The target site poses two chemical problems at once. One part is a helical surface where greasy side chains lie among polar ones, and the other is a tail crowded with aspartates. A binder has to cover the first without stranding the charges of the second. The target was a PTS EIIA type-4 domain-containing protein from Lactobacillus, and the binder an antibody Fv, with each chain numbered sequentially.

Target sequence: MSQFIIATHSYLADGYKNSINFFNSTITNVHFINAYVDEQKNFAEELKSLLDKFKSEQVIILTDMPGGSVNKEALNLIKDYDCKVVSGINLSLVLELVMNTDNKISDETIKTAVDQARNQIVFINDLLKGDDLDD

Starting design: VH: EVQLVESGGGLVQPGGSLRLSCAASGFPIRAYYIHWVRQSPGKGLEWVARIRPIEGSIRYADSVKGRFTISADTSKNTAYLQMNSLRAEDTAIYYCSRGTFLLPYYLVYWGQGTLVTVSS VL: DIQMTQSPILLSASVGDRVTITCRASQDVYNLLAWYQQRTNGSPRLLIYSANRLQSGVPSRFSGSRSGTDFTLTISSLQPEDEADYYCQQVFSLPWTFGAGTKVEIK

Backbone model:
Amino acid sequence: MSQFIIATHSYLADGYKNSINFFNSTITNVHFINAYVDEQKNFAEELKSLLDKFKSEQVIILTDMPGGSVNKEALNLIKDYDCKVVSGINLSLVLELVMNTDNKISDETIKTAVDQARNQIVFINDLLKGDDLDD
Amino acid sequence: EVQLVESGGGLVQPGGSLRLSCAASGFPIRAYYIHWVRQSPGKGLEWVARIRPIEGSIRYADSVKGRFTISADTSKNTAYLQMNSLRAEDTAIYYCSRGTFLLPYYLVYWGQGTLVTVSS
Amino acid sequence: DIQMTQSPILLSASVGDRVTITCRASQDVYNLLAWYQQRTNGSPRLLIYSANRLQSGVPSRFSGSRSGTDFTLTISSLQPEDEADYYCQQVFSLPWTFGAGTKVEIK
Repeated sequence: MSQFIIATHSYLADGYKNSINFFNSTITNVHFINAYVDEQKNFAEELKSLLDKFKSEQVIILTDMPGGSVNKEALNLIKDYDCKVVSGINLSLVLELVMNTDNKISDETIKTAVDQARNQIVFINDLLKGDDLDD
Repeated sequence: EVQLVESGGGLVQPGGSLRLSCAASGFPIRAYYIHWVRQSPGKGLEWVARIRPIEGSIRYADSVKGRFTISADTSKNTAYLQMNSLRAEDTAIYYCSRGTFLLPYYLVYWGQGTLVTVSS
Repeated sequence: DIQMTQSPILLSASVGDRVTITCRASQDVYNLLAWYQQRTNGSPRLLIYSANRLQSGVPSRFSGSRSGTDFTLTISSLQPEDEADYYCQQVFSLPWTFGAGTKVEIK
């Protein structure tokens, strides 16, 4: 089963934890890092510790911002680990990926989900007659 | 693996009732939009109803409103379509279908269908 | 309700041919349109979402396009396994409505 690490600036990762549990309380393969909220904790060390724990499994790292330091630290560690990084996440993308029960998630599957997620960022006011689109 | 299996179809008289089941596996049904869609020679494909159990969101096609009730039992991971006051025009193959979180209203996964025949 | 007018009803073509199926919405549905394939005795299969996006696992010979309220499904080089019924569906406004279908036959 693939392992997921959600890593964000501040407590956004806890928000994802609560939302994921709301939709599916039985998920156990998702791990959370709230970066830079505890001055005594080092984000790179926390991330490395999780990567070491799951060495024999596929790991997918989900980060909040592509240009941020959280993402930069994840990229530095990818050189030493066989893992994948997806950045700029939103709730629908996270839920779609973490609910996938495959033992290994292909690059094609990840790229498709990312592409679909971009199309879910919508200025709803442009959809004047789509009153039931969002029920 | 996502699977949807419909059951409960059969022959019923006009004015009768029938309950269809959509047994889901590979995902928790409470989190997703589950759709019923029917297919008949006369009307082709027709969307019937949808439910998202976690939100309590339910919608019906006008042609079945007041006669059909969609529901879900999340402990059994199963959706239902209770069909009352059945008419000849309700004769069809009934499919359940599921969207994704990224494509919630598109019919991405389909069951095999169950035949309902309404005839004297 | 939004009417989806699909044409042709029946299309007969040879392997290797370029096949075009059209679907017209009675009002604007933006890009919120799907195409489905249904083989004999099978369930529908999603081919195209958002008017022109290819669903995972669908061969690249399938494509979709939009011009206003007119939508097109194209099979660039017809294969024997493409013999099926094809349906468009709008997902803009309830009730979601389907076209009447196009049967594609191999000559």

Every structure here was computed, and every effect comes from a prediction of the interface, not from measurement.

In the starting design, CDR-H3 laid VH Phe101 against the target's Phe23, Ser92, Leu95 and Met99, with VH Leu102 next door among Leu93, Ala113 and Ala117. VH Arg50 and Arg59 formed salt bridges with the tail. Each variant was built on the running best and compared with it.

The VH I54V, VH S57N and VL F92L mutations together boosted predicted affinity. In CDR-H2, the smaller VH Val54 still covered the target's Phe22 and Phe23, while VH Asn57 made a hydrogen bond to Asp135, which serine had only brushed. In CDR-L3, VL Leu92 gave up the phenylalanine's packing on Lys129 and Gly130 and grazed Asp132 and Leu133 instead. VH Pro28 also lost touch with Asn24, and VH Thr100 loosened from Glu96. The new hydrogen bond may have outweighed these losses, though no mutation was tested alone. This became the running best.

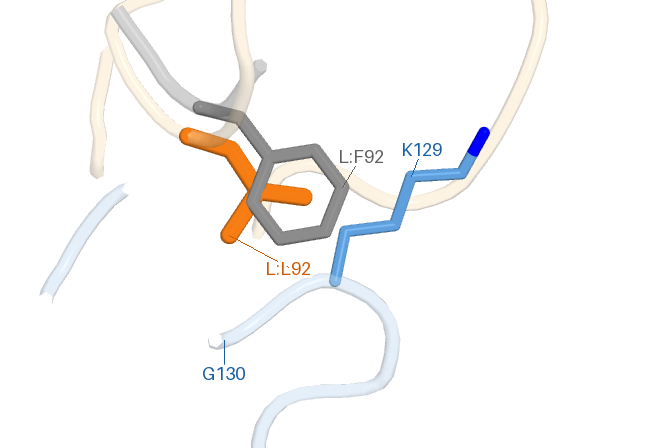
VL F92L near Lys129 and Gly130, with the old side chain in gray, the new one in orange and target residues in blue. These views use one predicted model apiece and draw its polar contacts as dashes; the text follows the consensus of the predictions, so the two can differ.

For the VH R30V, R52N and L102N variant, the predicted strength of binding shrank sharply, and the model could not place the antibody with confidence. Arg30 in CDR-H1 had hydrogen-bonded to the backbone of the target's Phe22, while Arg52 in CDR-H2 had made only glancing contact. Leu102 had nestled against the target's Ala113 and Ala117, where a polar amide would probably be a poor substitute.

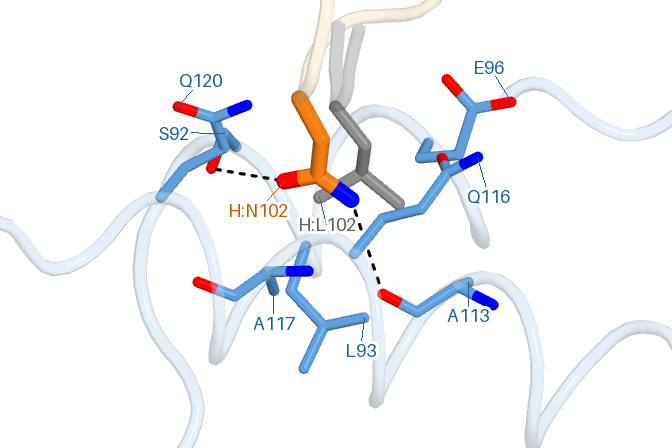
VH L102N among target residues including Leu93, Glu96, Ala113 and Ala117.

Our model suggested that VL V91T and L94E, both in CDR-L3, hindered recognition of the target. Position 91 made no lasting contact either way. Leu94 had packed on the target's Asp132 and hydrogen-bonded to it through the backbone, whereas glutamate did neither, and the bond from VH Asn57 to Asp135 vanished too. Repulsion from the acidic tail is a plausible cause.

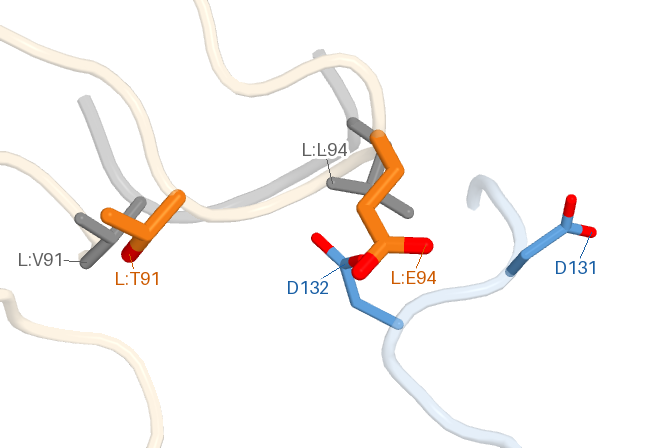
VL L94E and V91T, shown with the target's Asp131 and Asp132.

The VH L102M, L103V and Y105H mutations, all in CDR-H3, severely compromised predicted affinity and left the binding mode uncertain. Methionine kept position 102 hydrophobic but changed its shape, and valine shortened a side chain that had rested on the target's Gln116. Tyr105 had only skimmed the tail. Hydrophobicity alone may not be enough in this loop.

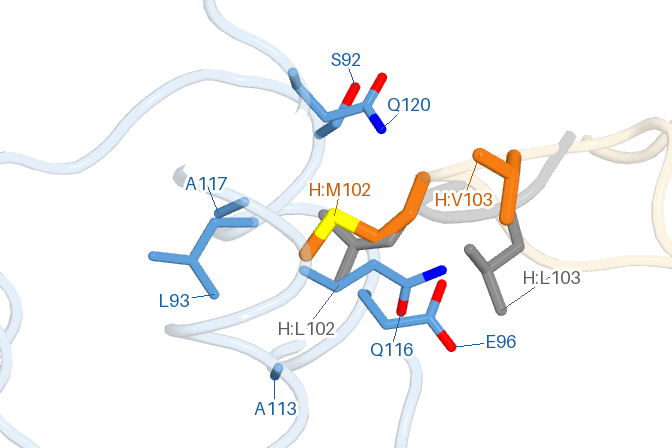
VH L102M and L103V beside target residues including Leu93, Ala113, Gln116 and Ala117.

For the VH F101L and L103T variant, computed binding fell steeply, with no reliable docked structure. The Phe101 ring had spanned the target's Phe23, Leu95, Glu96 and Met99. Leucine probably covered that patch less fully, and threonine at 103 offered less surface to Gln116.

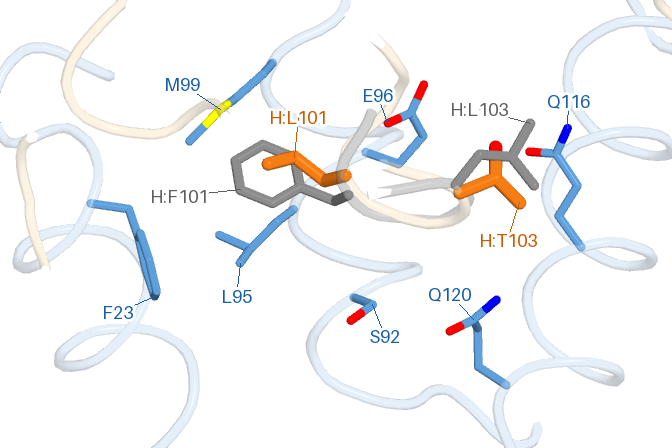
VH F101L and L103T with target residues including Phe23, Leu95, Met99 and Gln116.

Our model suggested that VH Y33D and V54P greatly hindered recognition, and it settled on no convincing complex. Tyr33 in CDR-H1 had packed on and hydrogen-bonded to the target's Asp135, so aspartate would swap a partner for a like charge. Proline at 54 may have distorted the loop over the target's Phe22 and Phe23.

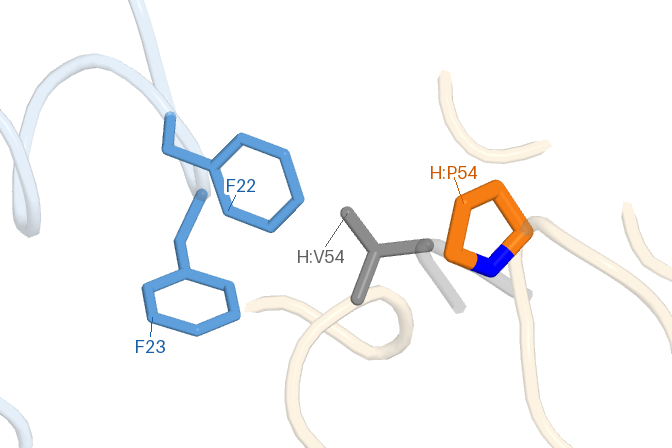
VH V54P next to the target's Phe22 and Phe23.

The VH Y32W and L102P mutations badly compromised predicted affinity, leaving the antibody's position in doubt. Tryptophan enlarged a CDR-H1 residue that had just reached the target's Met99. Proline removed the side chain that had fitted against Ala113 and Ala117, and its constrained backbone could have upset the hydrogen bond to Gln120.

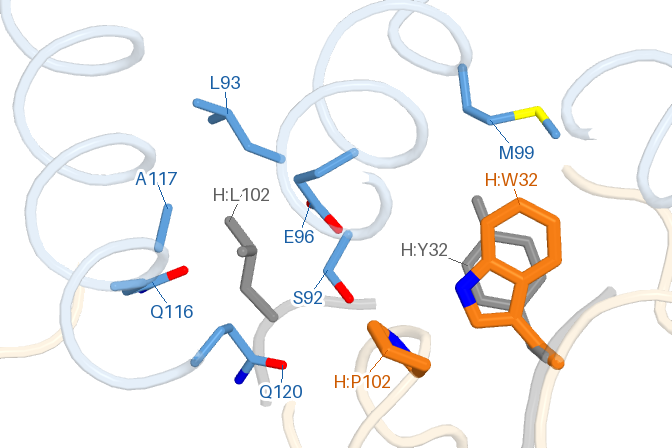
VH L102P and Y32W laid onto the earlier design's pose, near target residues including Glu96, Met99, Ala117 and Gln120.

For the VH A31V and Y105F variant, modelled binding shrank dramatically, and no trustworthy arrangement emerged. Ala31 in CDR-H1 had sat directly against the target's Phe23, perhaps with no room for a branched side chain. Position 105 lost only a hydroxyl, at a loose contact with the tail.

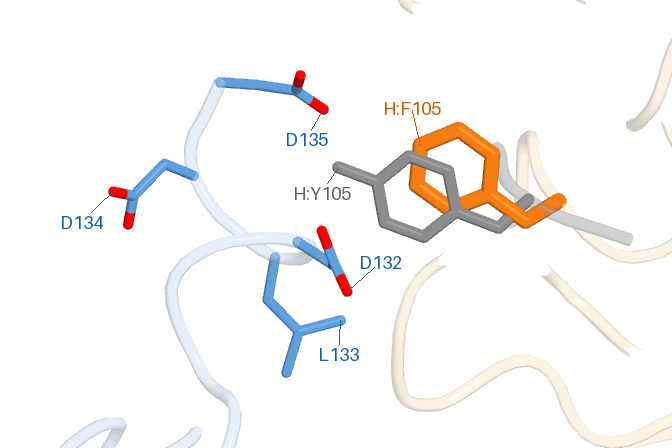
VH Y105F laid onto the earlier design's pose, beside target residues Asp132 to Asp135.

Our model suggested that VH V54P, VH N57T and VL L92F strongly hindered recognition, again without a dependable complex. Threonine replaced the amide that had bonded to the target's Asp135, and VL position 92 returned to its starting residue. Both variants with VH Pro54 fared badly, which casts suspicion on it without isolating it.

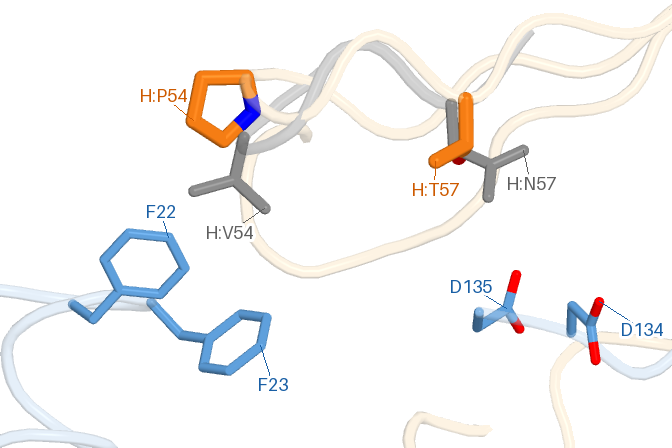
VH V54P and N57T laid onto the earlier design's pose, with the target's Phe22, Phe23, Asp134 and Asp135.

The VH R50S and V54F mutations in CDR-H2 cut expected affinity drastically, and the docking became unreliable. Arg50 had only light contact with the target's Asp134 and Asp135 in the running best, but its charge may still have mattered. Phenylalanine could have crowded the target's Phe22 and Phe23, where valine and isoleucine had both fitted.

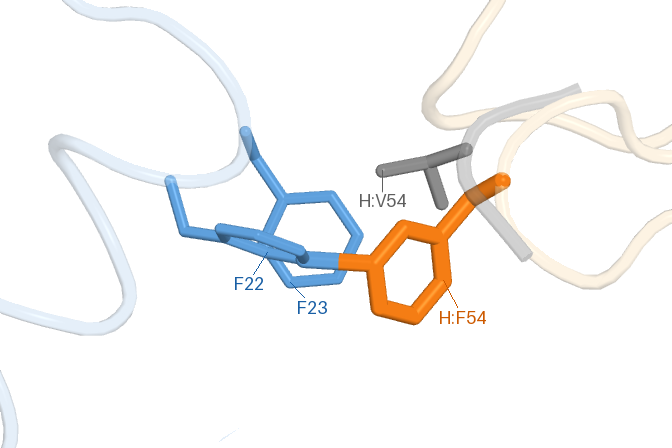
VH V54F beside the target's Phe22 and Phe23.

For the VH N57R, VH Y105L and VL Y49M variant, predicted binding dropped heavily, with no clear placement. Arginine suited the tail in charge but was much longer than the asparagine that had bonded to Asp135. Leucine removed the ring at VH 105, and methionine could not be expected to replace the hydrogen bond from framework residue VL Tyr49 to the target's Gln116.

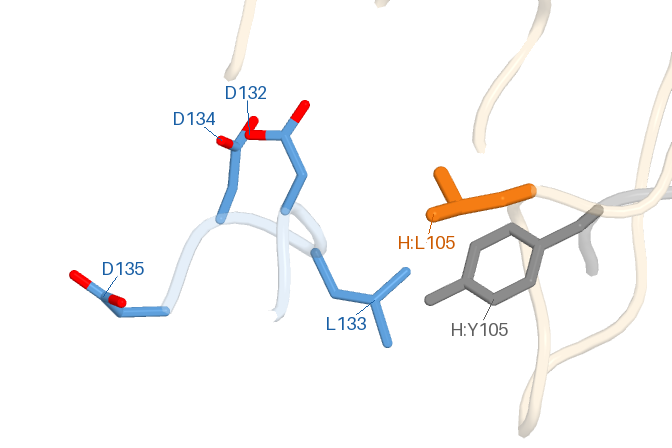
VH Y105L alongside target residues Asp132 to Asp135.

Our model suggested that VH Y33H and T100N had little effect on recognition. His33 lost the tyrosine's hydrogen bond and packing with the target's Asp135, while Asn100 in CDR-H3 settled against Glu96, which threonine had scarcely reached. The changes may have cancelled out, and the running best stayed as it was.

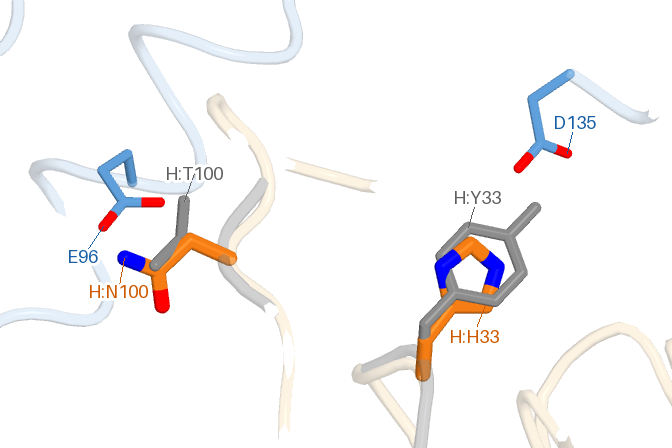
VH Y33H and T100N with the target's Asp135 and Glu96.

The VH Y105F and VL L32Y mutations boosted predicted affinity. VH Phe105 remained loosely engaged with the tail. In CDR-L1, however, VL Tyr32 packed on the target's Leu127 and Leu133, where leucine had made no stable contact, and VH Leu102 gained packing on Gln120. The larger ring plausibly reached uncovered hydrophobic surface. Since Y105F was accommodated here, A31V became the likelier culprit in their earlier pairing. Both mutations joined the running best.

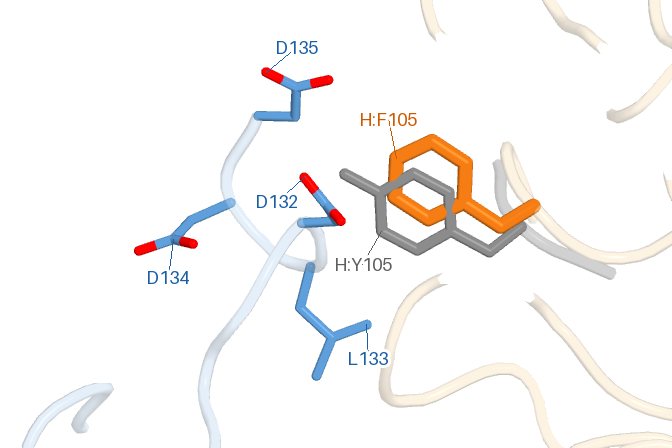
VH Y105F next to target residues Asp132 to Asp135.

For the VL Y30K and L94K variant, the predicted strength of binding grew, although both positions lost contacts. In CDR-L1, Tyr30 had packed on the target's Leu127 and hydrogen-bonded to the backbones of Asp126 and Leu128. Lys30 merely grazed Asp126 and Leu127, and Lys94 only brushed Asp132. Elsewhere, VH Arg50 gained a salt bridge to Asp134 and VH Phe105 packed on it, though VH Glu55 came close to the like-charged Asp135. The lysines' own contacts do not explain the gain, but added positive charge near the tail would fit both this result and the decline with VL Glu94. Both lysines were kept.

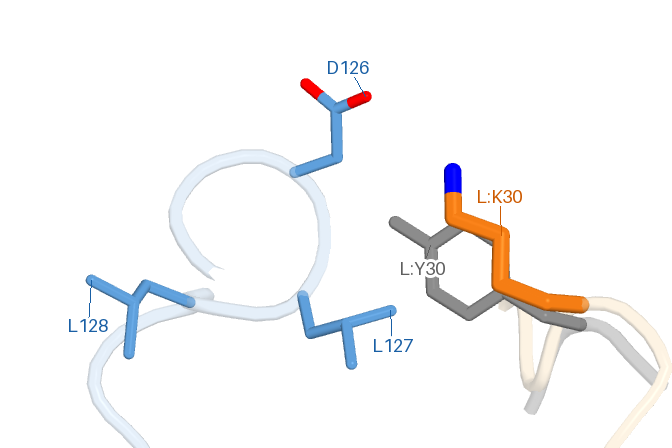
VL Y30K near the target's Asp126, Leu127 and Leu128.

That variant was the best overall, with a confidently modelled interface and far better predicted binding than the start. It carried VH I54V, S57N and Y105F, plus VL Y30K, L32Y, F92L and L94K.

Final design: VH: EVQLVESGGGLVQPGGSLRLSCAASGFPIRAYYIHWVRQSPGKGLEWVARIRPVEGNIRYADSVKGRFTISADTSKNTAYLQMNSLRAEDTAIYYCSRGTFLLPFYLVYWGQGTLVTVSS VL: DIQMTQSPILLSASVGDRVTITCRASQDVKNYLAWYQQRTNGSPRLLIYSANRLQSGVPSRFSGSRSGTDFTLTISSLQPEDEADYYCQQVLSKPWTFGAGTKVEIK

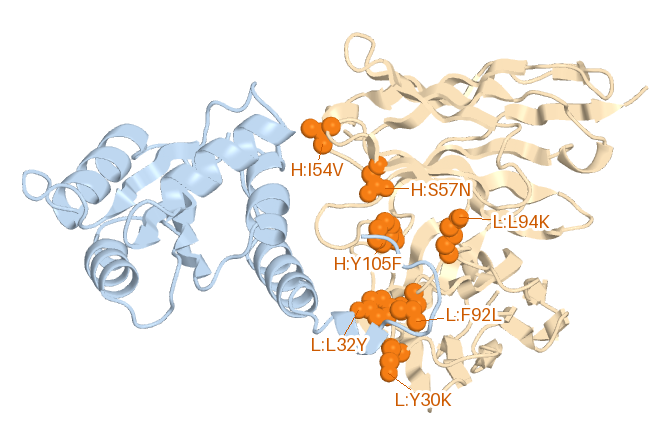
The whole final complex, with the target in pale blue, the binder in pale orange and side chains that differ from the start as orange spheres.

For this target, the predictions favor a closely fitted hydrophobic core: VH Phe101 over Phe23, Leu95 and Met99, VH Leu102 against Leu93, Ala113 and Ala117, and VH Leu103 on Gln116. Around the target's Phe22 and Phe23, they favor a small VH Ala31 and a modest aliphatic residue at VH 54. The target's Leu127 suits an aromatic ring at VL 32, while Gln116 and Asp115 pair with VL Tyr49 and Arg53.

At the acidic tail, they favor hydrogen-bond donors such as VH Tyr33 and Asn57, and positive charge from VH Arg50 and Arg59 and VL Lys30 and Lys94. Because the mutations came in groups, the warnings are inferences: avoid new acids facing the tail, proline at VH 54 or 102, extra bulk at VH 31 or 54, and reshaping VH 101 to 103.